A pair of neighbouring tyrosines, side by side on a helical face, gives this binding site its character. They belong to the target, an HCP-like protein from Glomeraceae, a family of fungi that live in partnership with plant roots. The binder is a nanobody, a single antibody domain that reaches its target mostly through three loops: CDR1, CDR2 and CDR3. All structures and all effects on binding described here are computed by a structure prediction model; none has been measured in a laboratory.

Target sequence: MEGIEMLKYAAENGLVMGQTFLGEAYERGQIGEKINDKEAIKFYFKAAKQNRGYYSHVAQLRLRDFRASNKILAGEEDIENVIKIYVEELKYYYDGKEKMLENIH
Starting nanobody sequence: QVQLQESGGGLEQPGGSLRLSCATSGVTVSSNDMGWYRQAPGKQRELVATFGGTRRPLYADFVEGRFTISRDNAKNTVYLQMNGLRPEDTAVYYCHAVRPRFKGFSYTEYWGQGTQVTVSS

Modelled complex:
Amino acid sequence: MEGIEMLKYAAENGLVMGQTFLGEAYERGQIGEKINDKEAIKFYFKAAKQNRGYYSHVAQLRLRDFRASNKILAGEEDIENVIKIYVEELKYYYDGKEKMLENIH
Amino acid sequence: QVQLQESGGGLEQPGGSLRLSCATSGVTVSSNDMGWYRQAPGKQRELVATFGGTRRPLYADFVEGRFTISRDNAKNTVYLQMNGLRPEDTAVYYCHAVRPRFKGFSYTEYWGQGTQVTVSS
Repeated sequence: MEGIEMLKYAAENGLVMGQTFLGEAYERGQIGEKINDKEAIKFYFKAAKQNRGYYSHVAQLRLRDFRASNKILAGEEDIENVIKIYVEELKYYYDGKEKMLENIH
Repeated sequence: QVQLQESGGGLEQPGGSLRLSCATSGVTVSSNDMGWYRQAPGKQRELVATFGGTRRPLYADFVEGRFTISRDNAKNTVYLQMNGLRPEDTAVYYCHAVRPRFKGFSYTEYWGQGTQVTVSS
């Protein structure tokens, strides 16, 4: 439970890694002992929307999989745009390391 | 020290196959995200395939089921099986590793030197 609380704090502070990992925890049923695809999609969308770095791109691909399985309805324009940016036109490159919550070595 | 060393690139005909290997040290392939990127001349580097932990593999759309990422934990090696090769697959292919640092919610990326894949037109 402590690890999940850290993920929630990181996700609320806009950290892509925290958002993607929190989405993963919901998808895998690690929170509340039940798979929660709705919450997983929510946090994957937050990470994917930032379109920044490796974990944003992991989240974008996860959303594509959810769309393909009909767990994201057509007409959800903001999510569709994020998926389309990756699928159709966006090429991306990782640029390195970032400090997030603390200046730790 | 982390080192990623690719091999298995070369020249192929359309429809042919290649198997890329990435021998790693300093990072454990079972514990980190591992993947492959490619960069064609004049283009940006792009993700081909990635997986890590217990997550299922993720593939770029252009893969279209033709490539398979896999790993051998005992050899600390990651593979990319490339089938149905097309001229547009011509690129330098890079092994990629991501090591998360949970204390600071940061991560480090490592790259190999690349291996050339050329598919004749």

Residues are numbered sequentially along each chain as shown, not by an antibody numbering scheme. The two tyrosines are the target's Tyr54 and Tyr55. Around them lie a greasy patch (Met6, Leu7, Ala10, Met17, Phe21), a charged stretch (Glu24, Glu27, Arg28, Arg62, Arg64) and a further aromatic group (Tyr92, Tyr93, Tyr94). In the starting model, the binder's Asp33, Thr50 and Tyr107 hydrogen-bond to Tyr54, its Phe102 and Phe105 fill the greasy patch, and its Arg55 and Arg56 face the charges. This starting design is the first baseline.

Trial 1 is the swap R101F, in the binder's long CDR3 loop. What does an aromatic ring do here in place of a long, positive side chain?

Prediction: computed binding stays about level, so the baseline is kept. The old Arg101 only grazes the target's Met17, and the new Phe101 makes no steady contact with the target at all. The modelled pose also shifts. With so little contact on either side of the swap, there may simply be little to win or lose.

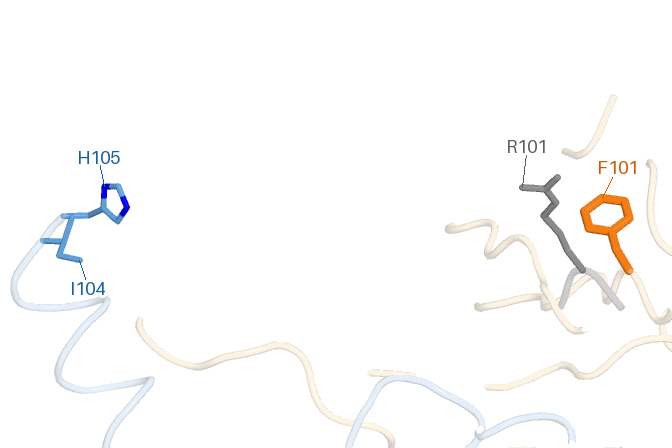
R101F in close-up, with the old side chain in gray, the new one in orange and the target's Ile104 and His105 in blue. Each close-up shows one of several predicted models, with close polar atoms joined by dashes; the text follows the consensus of the predictions, so the two can differ.

Trial 2 is S106Y, further along the same loop. Does a large aromatic side chain do more here than a small polar one?

Prediction: the swap is tolerated, with no clear change in affinity, and the baseline stands. Both Ser106 and Tyr106 touch the target's Met17 only lightly. As the pose shifts, the binder's Tyr107 gains contact with Met17, while Arg56 loses its salt bridge to the target's Asp65, Asp61 loses its packing against Arg64 and Phe105 leaves Leu7. Gains and losses perhaps offset each other.

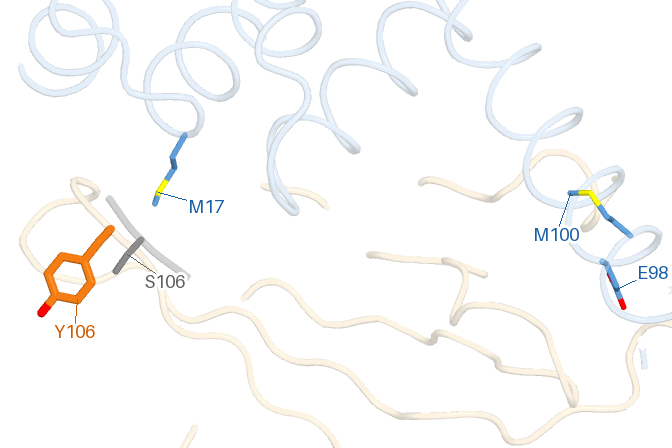
S106Y in close-up, with the target's Met17, Glu98 and Met100.

Trial 3 returns to the starting residue at position 101 with R101V. Does a compact, greasy side chain behave differently from the ring of trial 1?

Prediction: affinity is roughly unchanged, and the baseline remains as it is. Like Phe101, Val101 has no steady contact with the target. The pose shifts again, and the binder's Arg56 loses its salt bridge to the target's Asp65. Two quite different side chains give the same outcome, which suggests that this position has little influence on binding.

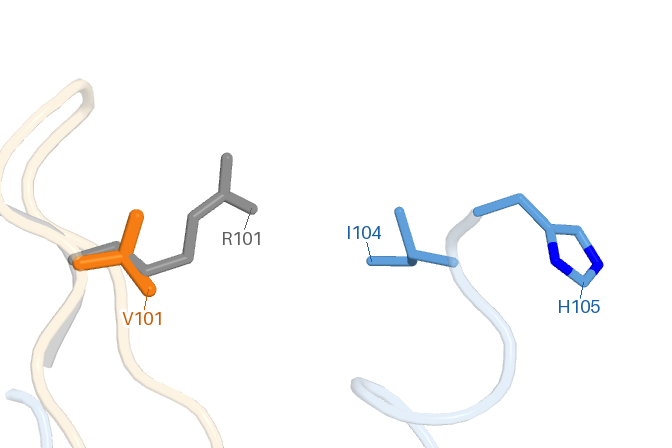
R101V in close-up, with the target's Ile104 and His105.

Trial 4 moves to CDR2 with R55W, exchanging a positive side chain for the largest aromatic one. Is a charge or a broad flat surface the better choice at this position?

Prediction: affinity increases, and the design with Trp55 becomes the baseline. Arg55 has a salt bridge to the target's Glu24, but it also sits near Arg62, which carries the same charge. Trp55 gives up both and lies against Glu27 and Arg28 instead. The pose shifts, bringing the binder's Pro100 onto Met17 and moving the hydrogen bond of Asp33 from Tyr54 to Tyr55. A likely reason for the gain is that a broad aromatic surface covers the charged side chains without repelling Arg62.

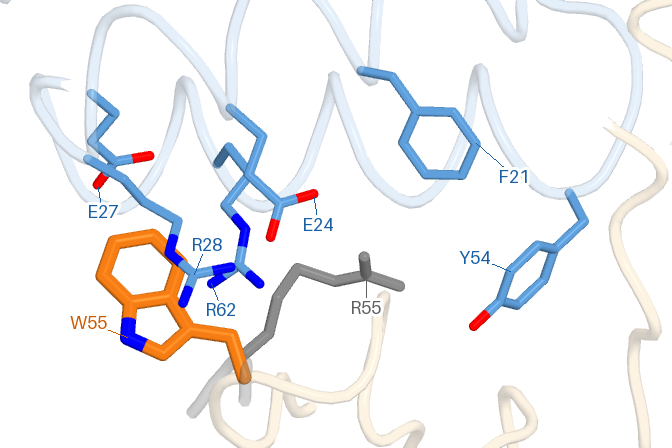
R55W in close-up, with the target's Phe21, Glu24, Glu27, Arg28, Tyr54 and Arg62.

Trial 5 joins two swaps: D33S in CDR1 and R56F in CDR2. What follows when a negative and a positive side chain both give way to uncharged ones?

Prediction: the pair is advantageous, and both swaps enter the baseline. Arg56 has a salt bridge to the target's Glu27 but lies close to the like-charged Arg62; Phe56 packs across Glu24, Glu27, Arg28 and Arg62. Ser33 keeps contact with Tyr54, though it loses the hydrogen bond Asp33 made to Tyr55. The pose shifts too, and the backbone of the binder's Trp55 now hydrogen-bonds to Glu24. The wider packing of Phe56 may help, but this trial cannot divide the credit between the two swaps.

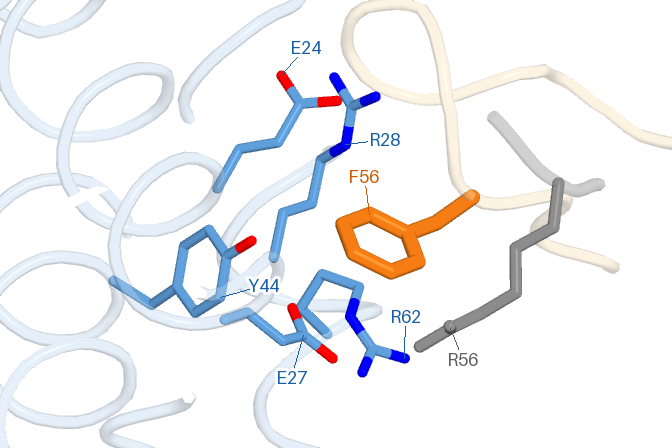
R56F in close-up, with the target's Glu24, Glu27, Arg28, Tyr44 and Arg62.

Trial 6 pairs Y59F, at the end of CDR2, with R101N in CDR3. Does losing a hydroxyl group at one position and a charge at the other matter?

Prediction: computed binding goes neither up nor down to any clear degree, and neither swap is carried forward. Residue 59 hydrogen-bonds to the target's Arg64 through its backbone, and that bond is present with either side chain. Asn101 grazes Met17 just as Arg101 does. Nearly identical contacts fit a level result.

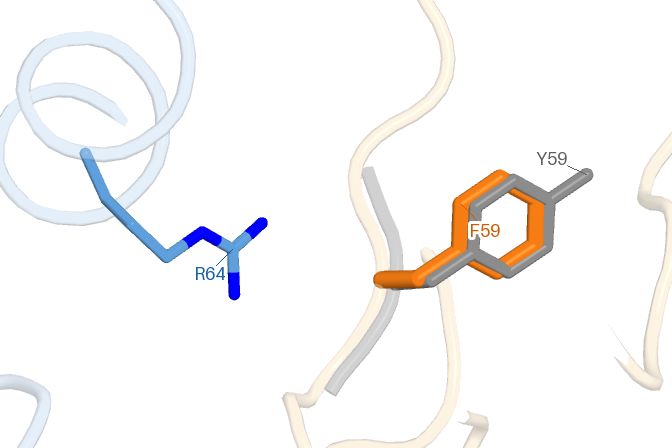
Y59F in close-up, with the target's Arg64.

Trial 7 pairs L58I in CDR2 with R101N. Can a change of shape between two greasy side chains of the same size be felt at the interface?

Prediction: affinity is higher, and both swaps join the baseline. Ile58 stays on the target's Leu61 and Arg62 but lets go of Val58. Nearby, the binder's Thr54 gains packing on Phe21 and a side-chain hydrogen bond to Glu24, and a backbone hydrogen bond to Tyr54 passes from Phe51 to Gly52. Asn101 still only grazes Met17. Since R101N also features in the level result of trial 6, L58I looks the likelier source of the gain, though no trial tests it alone.

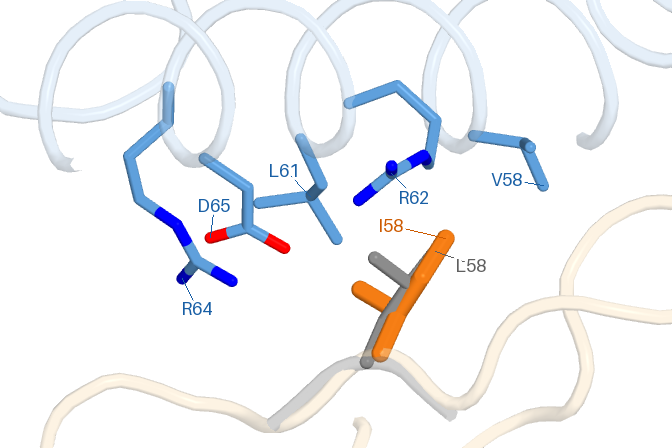
L58I in close-up, with the target's Val58, Leu61, Arg62, Arg64 and Asp65.

Trial 8 changes two neighbours in CDR2, W55Y and F56R. Do a smaller aromatic ring and a positive charge serve as well as two large greasy rings?

Prediction: the pair is strongly damaging, and the baseline keeps Trp55 and Phe56. Tyr55 still packs on the target's Arg28 but loses Glu24. Arg56 forms a salt bridge to Glu27, yet it sits near Arg62 again and gives up the broad packing of Phe56. Contacts to Tyr93 and Tyr94 from the binder's Gln44 and Arg45 disappear as well. Less aromatic surface and a renewed like-charge contact may both contribute; their shares are unknown.

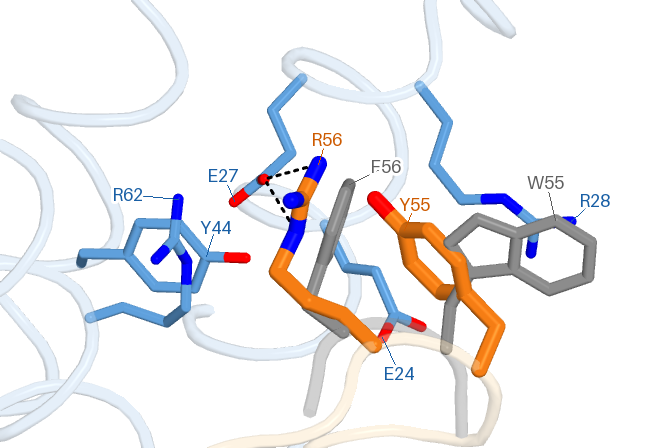
W55Y and F56R in close-up, with the target's Glu24, Glu27, Arg28, Tyr44 and Arg62.

Trial 9 is G52D in CDR2. What does it mean to give a side chain, and a negative one, to a residue that has none?

Prediction: affinity falls sharply, so Gly52 stays in the baseline. The backbone of Gly52 hydrogen-bonds to the target's Tyr54. Asp52 cannot be placed with confidence, so its contacts remain unknown. One plausible reading is that the added bulk is poorly accommodated here.

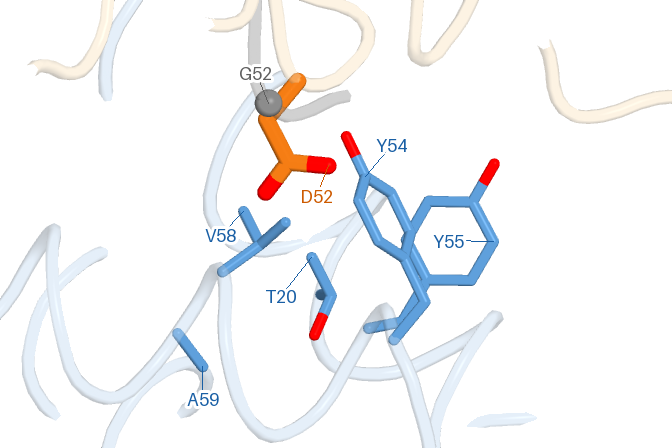
G52D in close-up, laid onto the earlier design's pose, with the target's Thr20, Tyr54, Tyr55, Val58 and Ala59.

Trial 10 combines F56R in CDR2 with P100S in CDR3. Can new polar partners stand in for greasy contact?

Prediction: the two swaps together are damaging, and the baseline is unchanged. Arg56 gains a salt bridge to the target's Glu27 and still touches Arg62, but with like charges now close together. Ser100 gains a hydrogen bond to Tyr55 and keeps Met17, while losing Phe21; the binder's Thr54 leaves Phe21 too. The new polar contacts perhaps fail to repay the lost packing, though the trial does not say which swap costs more.

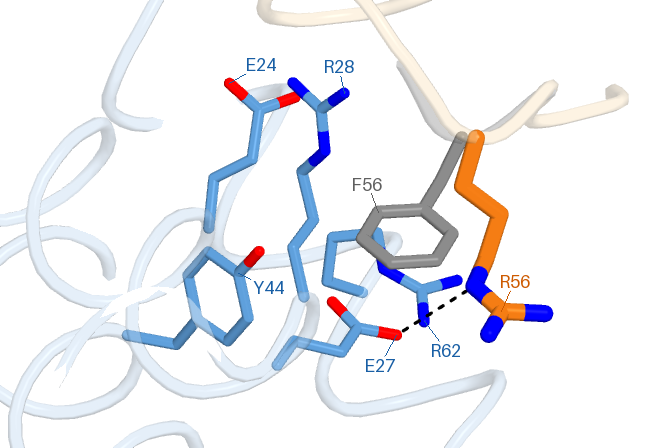
F56R in close-up, with the target's Glu24, Glu27, Arg28, Tyr44 and Arg62.

Trial 11 is T54G in CDR2. How much rests on one small side chain with a methyl and a hydroxyl group?

Prediction: computed binding goes down, and Thr54 is retained. Thr54 packs on the target's Phe21 and hydrogen-bonds to Glu24 through both its side chain and its backbone. Gly54 merely brushes Glu24, and the neighbouring Trp55 loses its own backbone hydrogen bond to that residue. Glycine has no side chain to supply the lost contacts, which probably accounts for much of the drop.

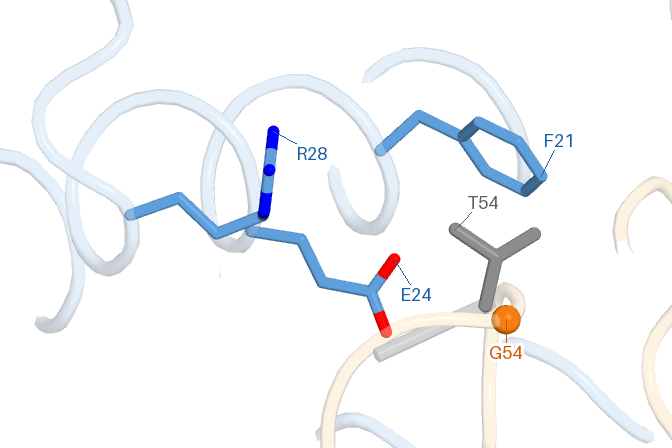
T54G in close-up, with the target's Phe21, Glu24 and Arg28.

Trial 12 is W55R, which restores the starting residue at this position within the current design. Does a positive charge suit the new surroundings?

Prediction: affinity decreases, and Trp55 stays. Trp55 packs on the target's Glu24 and Arg28, with a backbone hydrogen bond to Glu24. Arg55 keeps only Arg28, a residue of its own charge. Elsewhere, Ser33 and Gly52 lose hydrogen bonds to Tyr55 and Tyr54. Repulsion between the two arginines may add to the loss of aromatic packing.

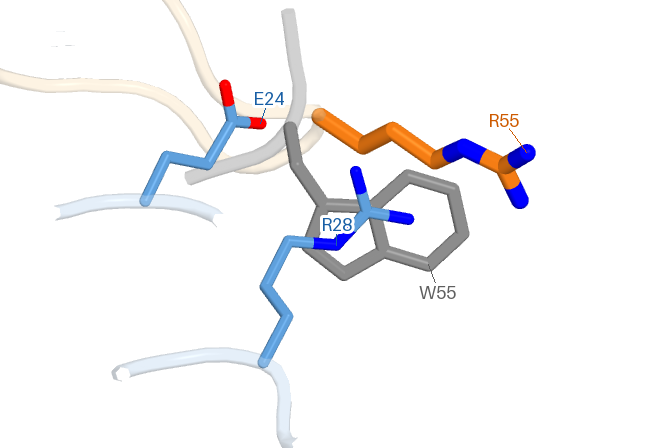
W55R in close-up, with the target's Glu24 and Arg28.

Trial 13 is T50D, at the start of CDR2. Is a negative side chain a fair replacement for a small neutral one?

Prediction: the swap is damaging, and Thr50 remains in the baseline. The contacts do not show why. Asp50 keeps the hydrogen bond to the target's Tyr54 and even gains packing against it. The added charge may carry a cost of its own, but nothing in the modelled contacts confirms that.

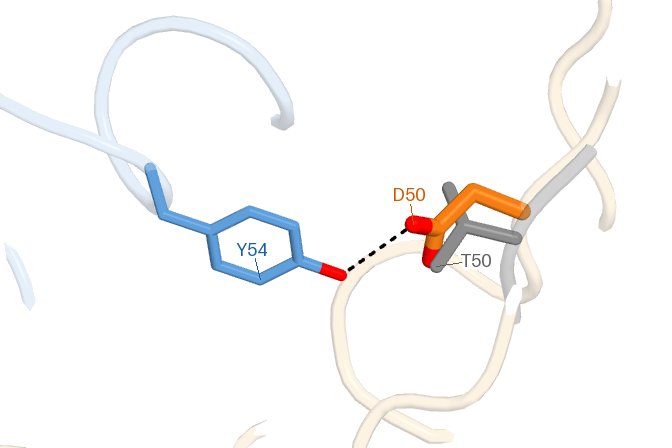
T50D in close-up, with the target's Tyr54.

Trial 14 is W55L. Is greasiness enough at position 55 without an aromatic ring?

Prediction: affinity is much lower, and the baseline holds on to Trp55. Leu55 still packs on the target's Arg28 but loses both its packing on Glu24 and the backbone hydrogen bond there. The binder's Phe56 also leaves Glu24, Gln44 leaves Tyr93 and Ser33 loses its hydrogen bond to Tyr55. Leucine is probably too small to cover what tryptophan covers.

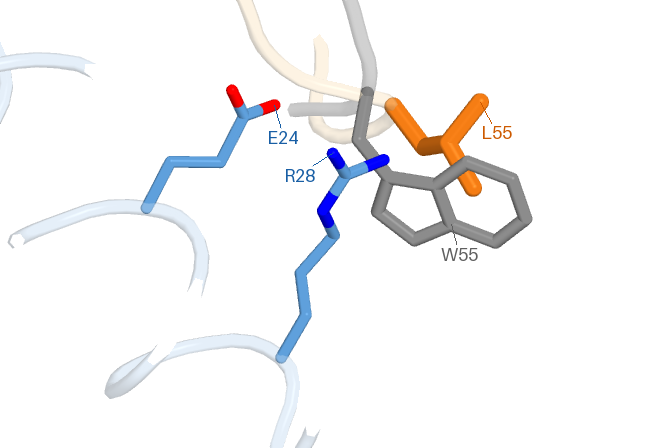
W55L in close-up, with the target's Glu24 and Arg28.

Trial 15 joins F56L and Y59M, both in CDR2. Can two flexible, greasy side chains take over from two aromatic ones?

Prediction: the pair is severely damaging, and neither swap is kept. Leu56 holds on to the target's Arg62 alone, where Phe56 also covers Glu24, Glu27 and Arg28. Met59 retains the backbone hydrogen bond to Arg64. Hydrogen bonds to Glu24 from Thr54 and Trp55 vanish, as does a backbone bond between the binder's Arg45 and Tyr94. The smaller reach of Leu56 is a likely factor, but Y59M may contribute.

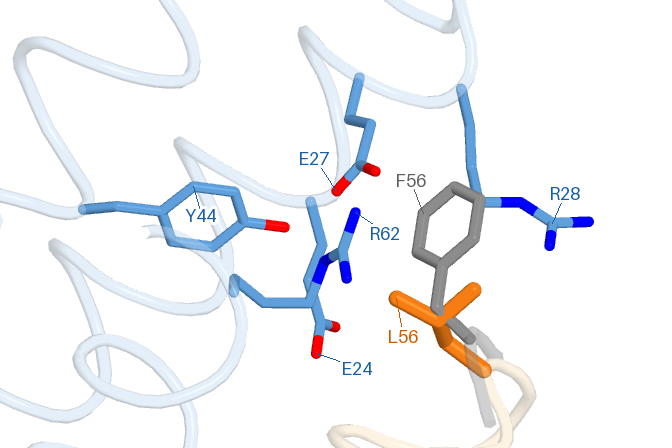
F56L in close-up, with the target's Glu24, Glu27, Arg28, Tyr44 and Arg62.

Trial 16 joins I58L in CDR2 and E109D in CDR3. Do two conservative changes leave binding as it is?

Prediction: affinity is lower, and the baseline keeps Ile58 and Glu109. At the swapped positions the contacts look sound: Leu58 regains the target's Val58, and Asp109 still packs on and hydrogen-bonds to Tyr94. The visible losses are next door, where Thr54 gives up Phe21 and its side-chain hydrogen bond to Glu24. Leucine's different shape may disturb that neighbour, but the effect of E109D cannot be separated out.

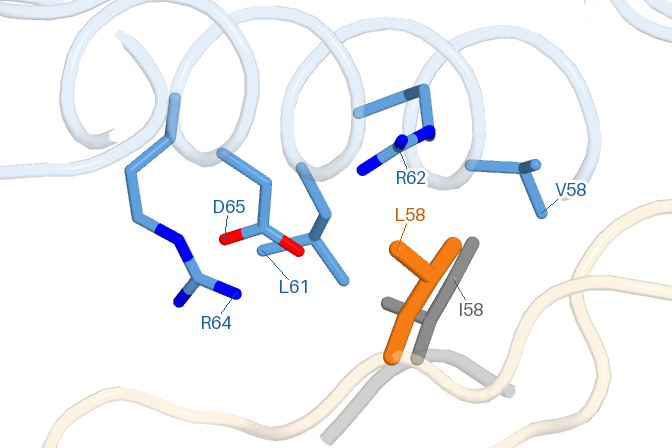
I58L in close-up, with the target's Val58, Leu61, Arg62, Arg64 and Asp65.

Trial 17 joins G52M and I58K, both in CDR2. What do a long side chain at 52 and a positive one at 58 bring?

Prediction: the pair is heavily damaging, and the baseline is unchanged. Neither Met52 nor Lys58 can be placed confidently, and the contacts of Gly52 with the target's Tyr54 and of Ile58 with Leu61 and Arg62 are no longer seen. A lysine near Arg62 would bring like charges together, and Met52 adds bulk where there was none; either could be responsible.

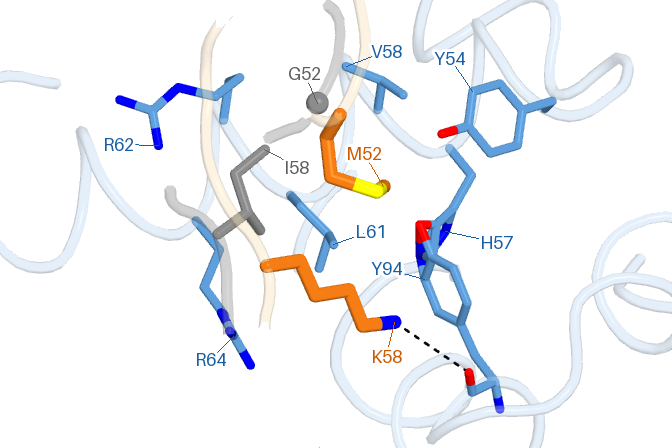
G52M and I58K in close-up, with the target's Tyr54, His57, Val58, Leu61, Arg62, Arg64 and Tyr94.

The best design overall is therefore the baseline set in trial 7, which carries D33S, R55W, R56F, L58I and R101N. Its predicted affinity is far higher than that of the starting design.

Final nanobody sequence: QVQLQESGGGLEQPGGSLRLSCATSGVTVSSNSMGWYRQAPGKQRELVATFGGTWFPIYADFVEGRFTISRDNAKNTVYLQMNGLRPEDTAVYYCHAVRPNFKGFSYTEYWGQGTQVTVSS

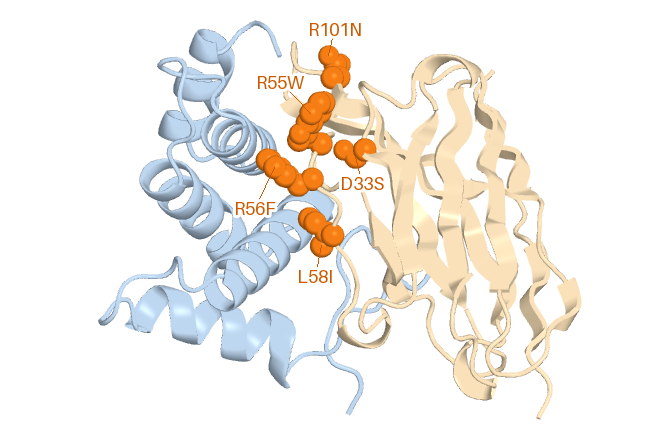
The whole final complex, with the target in pale blue, the binder in pale orange and the side chains that differ from the start shown as orange spheres.

What, then, does this target want from a binder? The predictions favor a CDR2 that covers the charged stretch with aromatic surface. Position 55 calls for tryptophan: arginine and leucine both fall short there on their own, and tyrosine does so alongside another swap. Position 56 seems to want phenylalanine, since arginine and leucine appear only in losing pairs. Position 54 needs threonine's small side chain, which reaches Phe21 and Glu24. Position 58 seems to favor isoleucine over leucine or lysine, and position 52 is best left as glycine, though part of that evidence comes from paired swaps. Position 50 favors threonine over aspartate, for reasons the contacts leave open.

Elsewhere, the final model relies on parts that are mostly untested. Phe102 and Phe105 fill the greasy patch, Val98 and Tyr107 hold the tyrosine pair, Tyr37 and Glu109 meet Tyr94, and Asp61 pairs with Arg64. Keeping them is the cautious choice. Position 101 appears free to vary. The main things to avoid are positive side chains near Arg28 and Arg62, added bulk at position 52, and small or flexible replacements for the CDR2 aromatics. A salt bridge to Glu24 or Glu27 looks attractive, but here it is not predicted to make up for lost aromatic packing.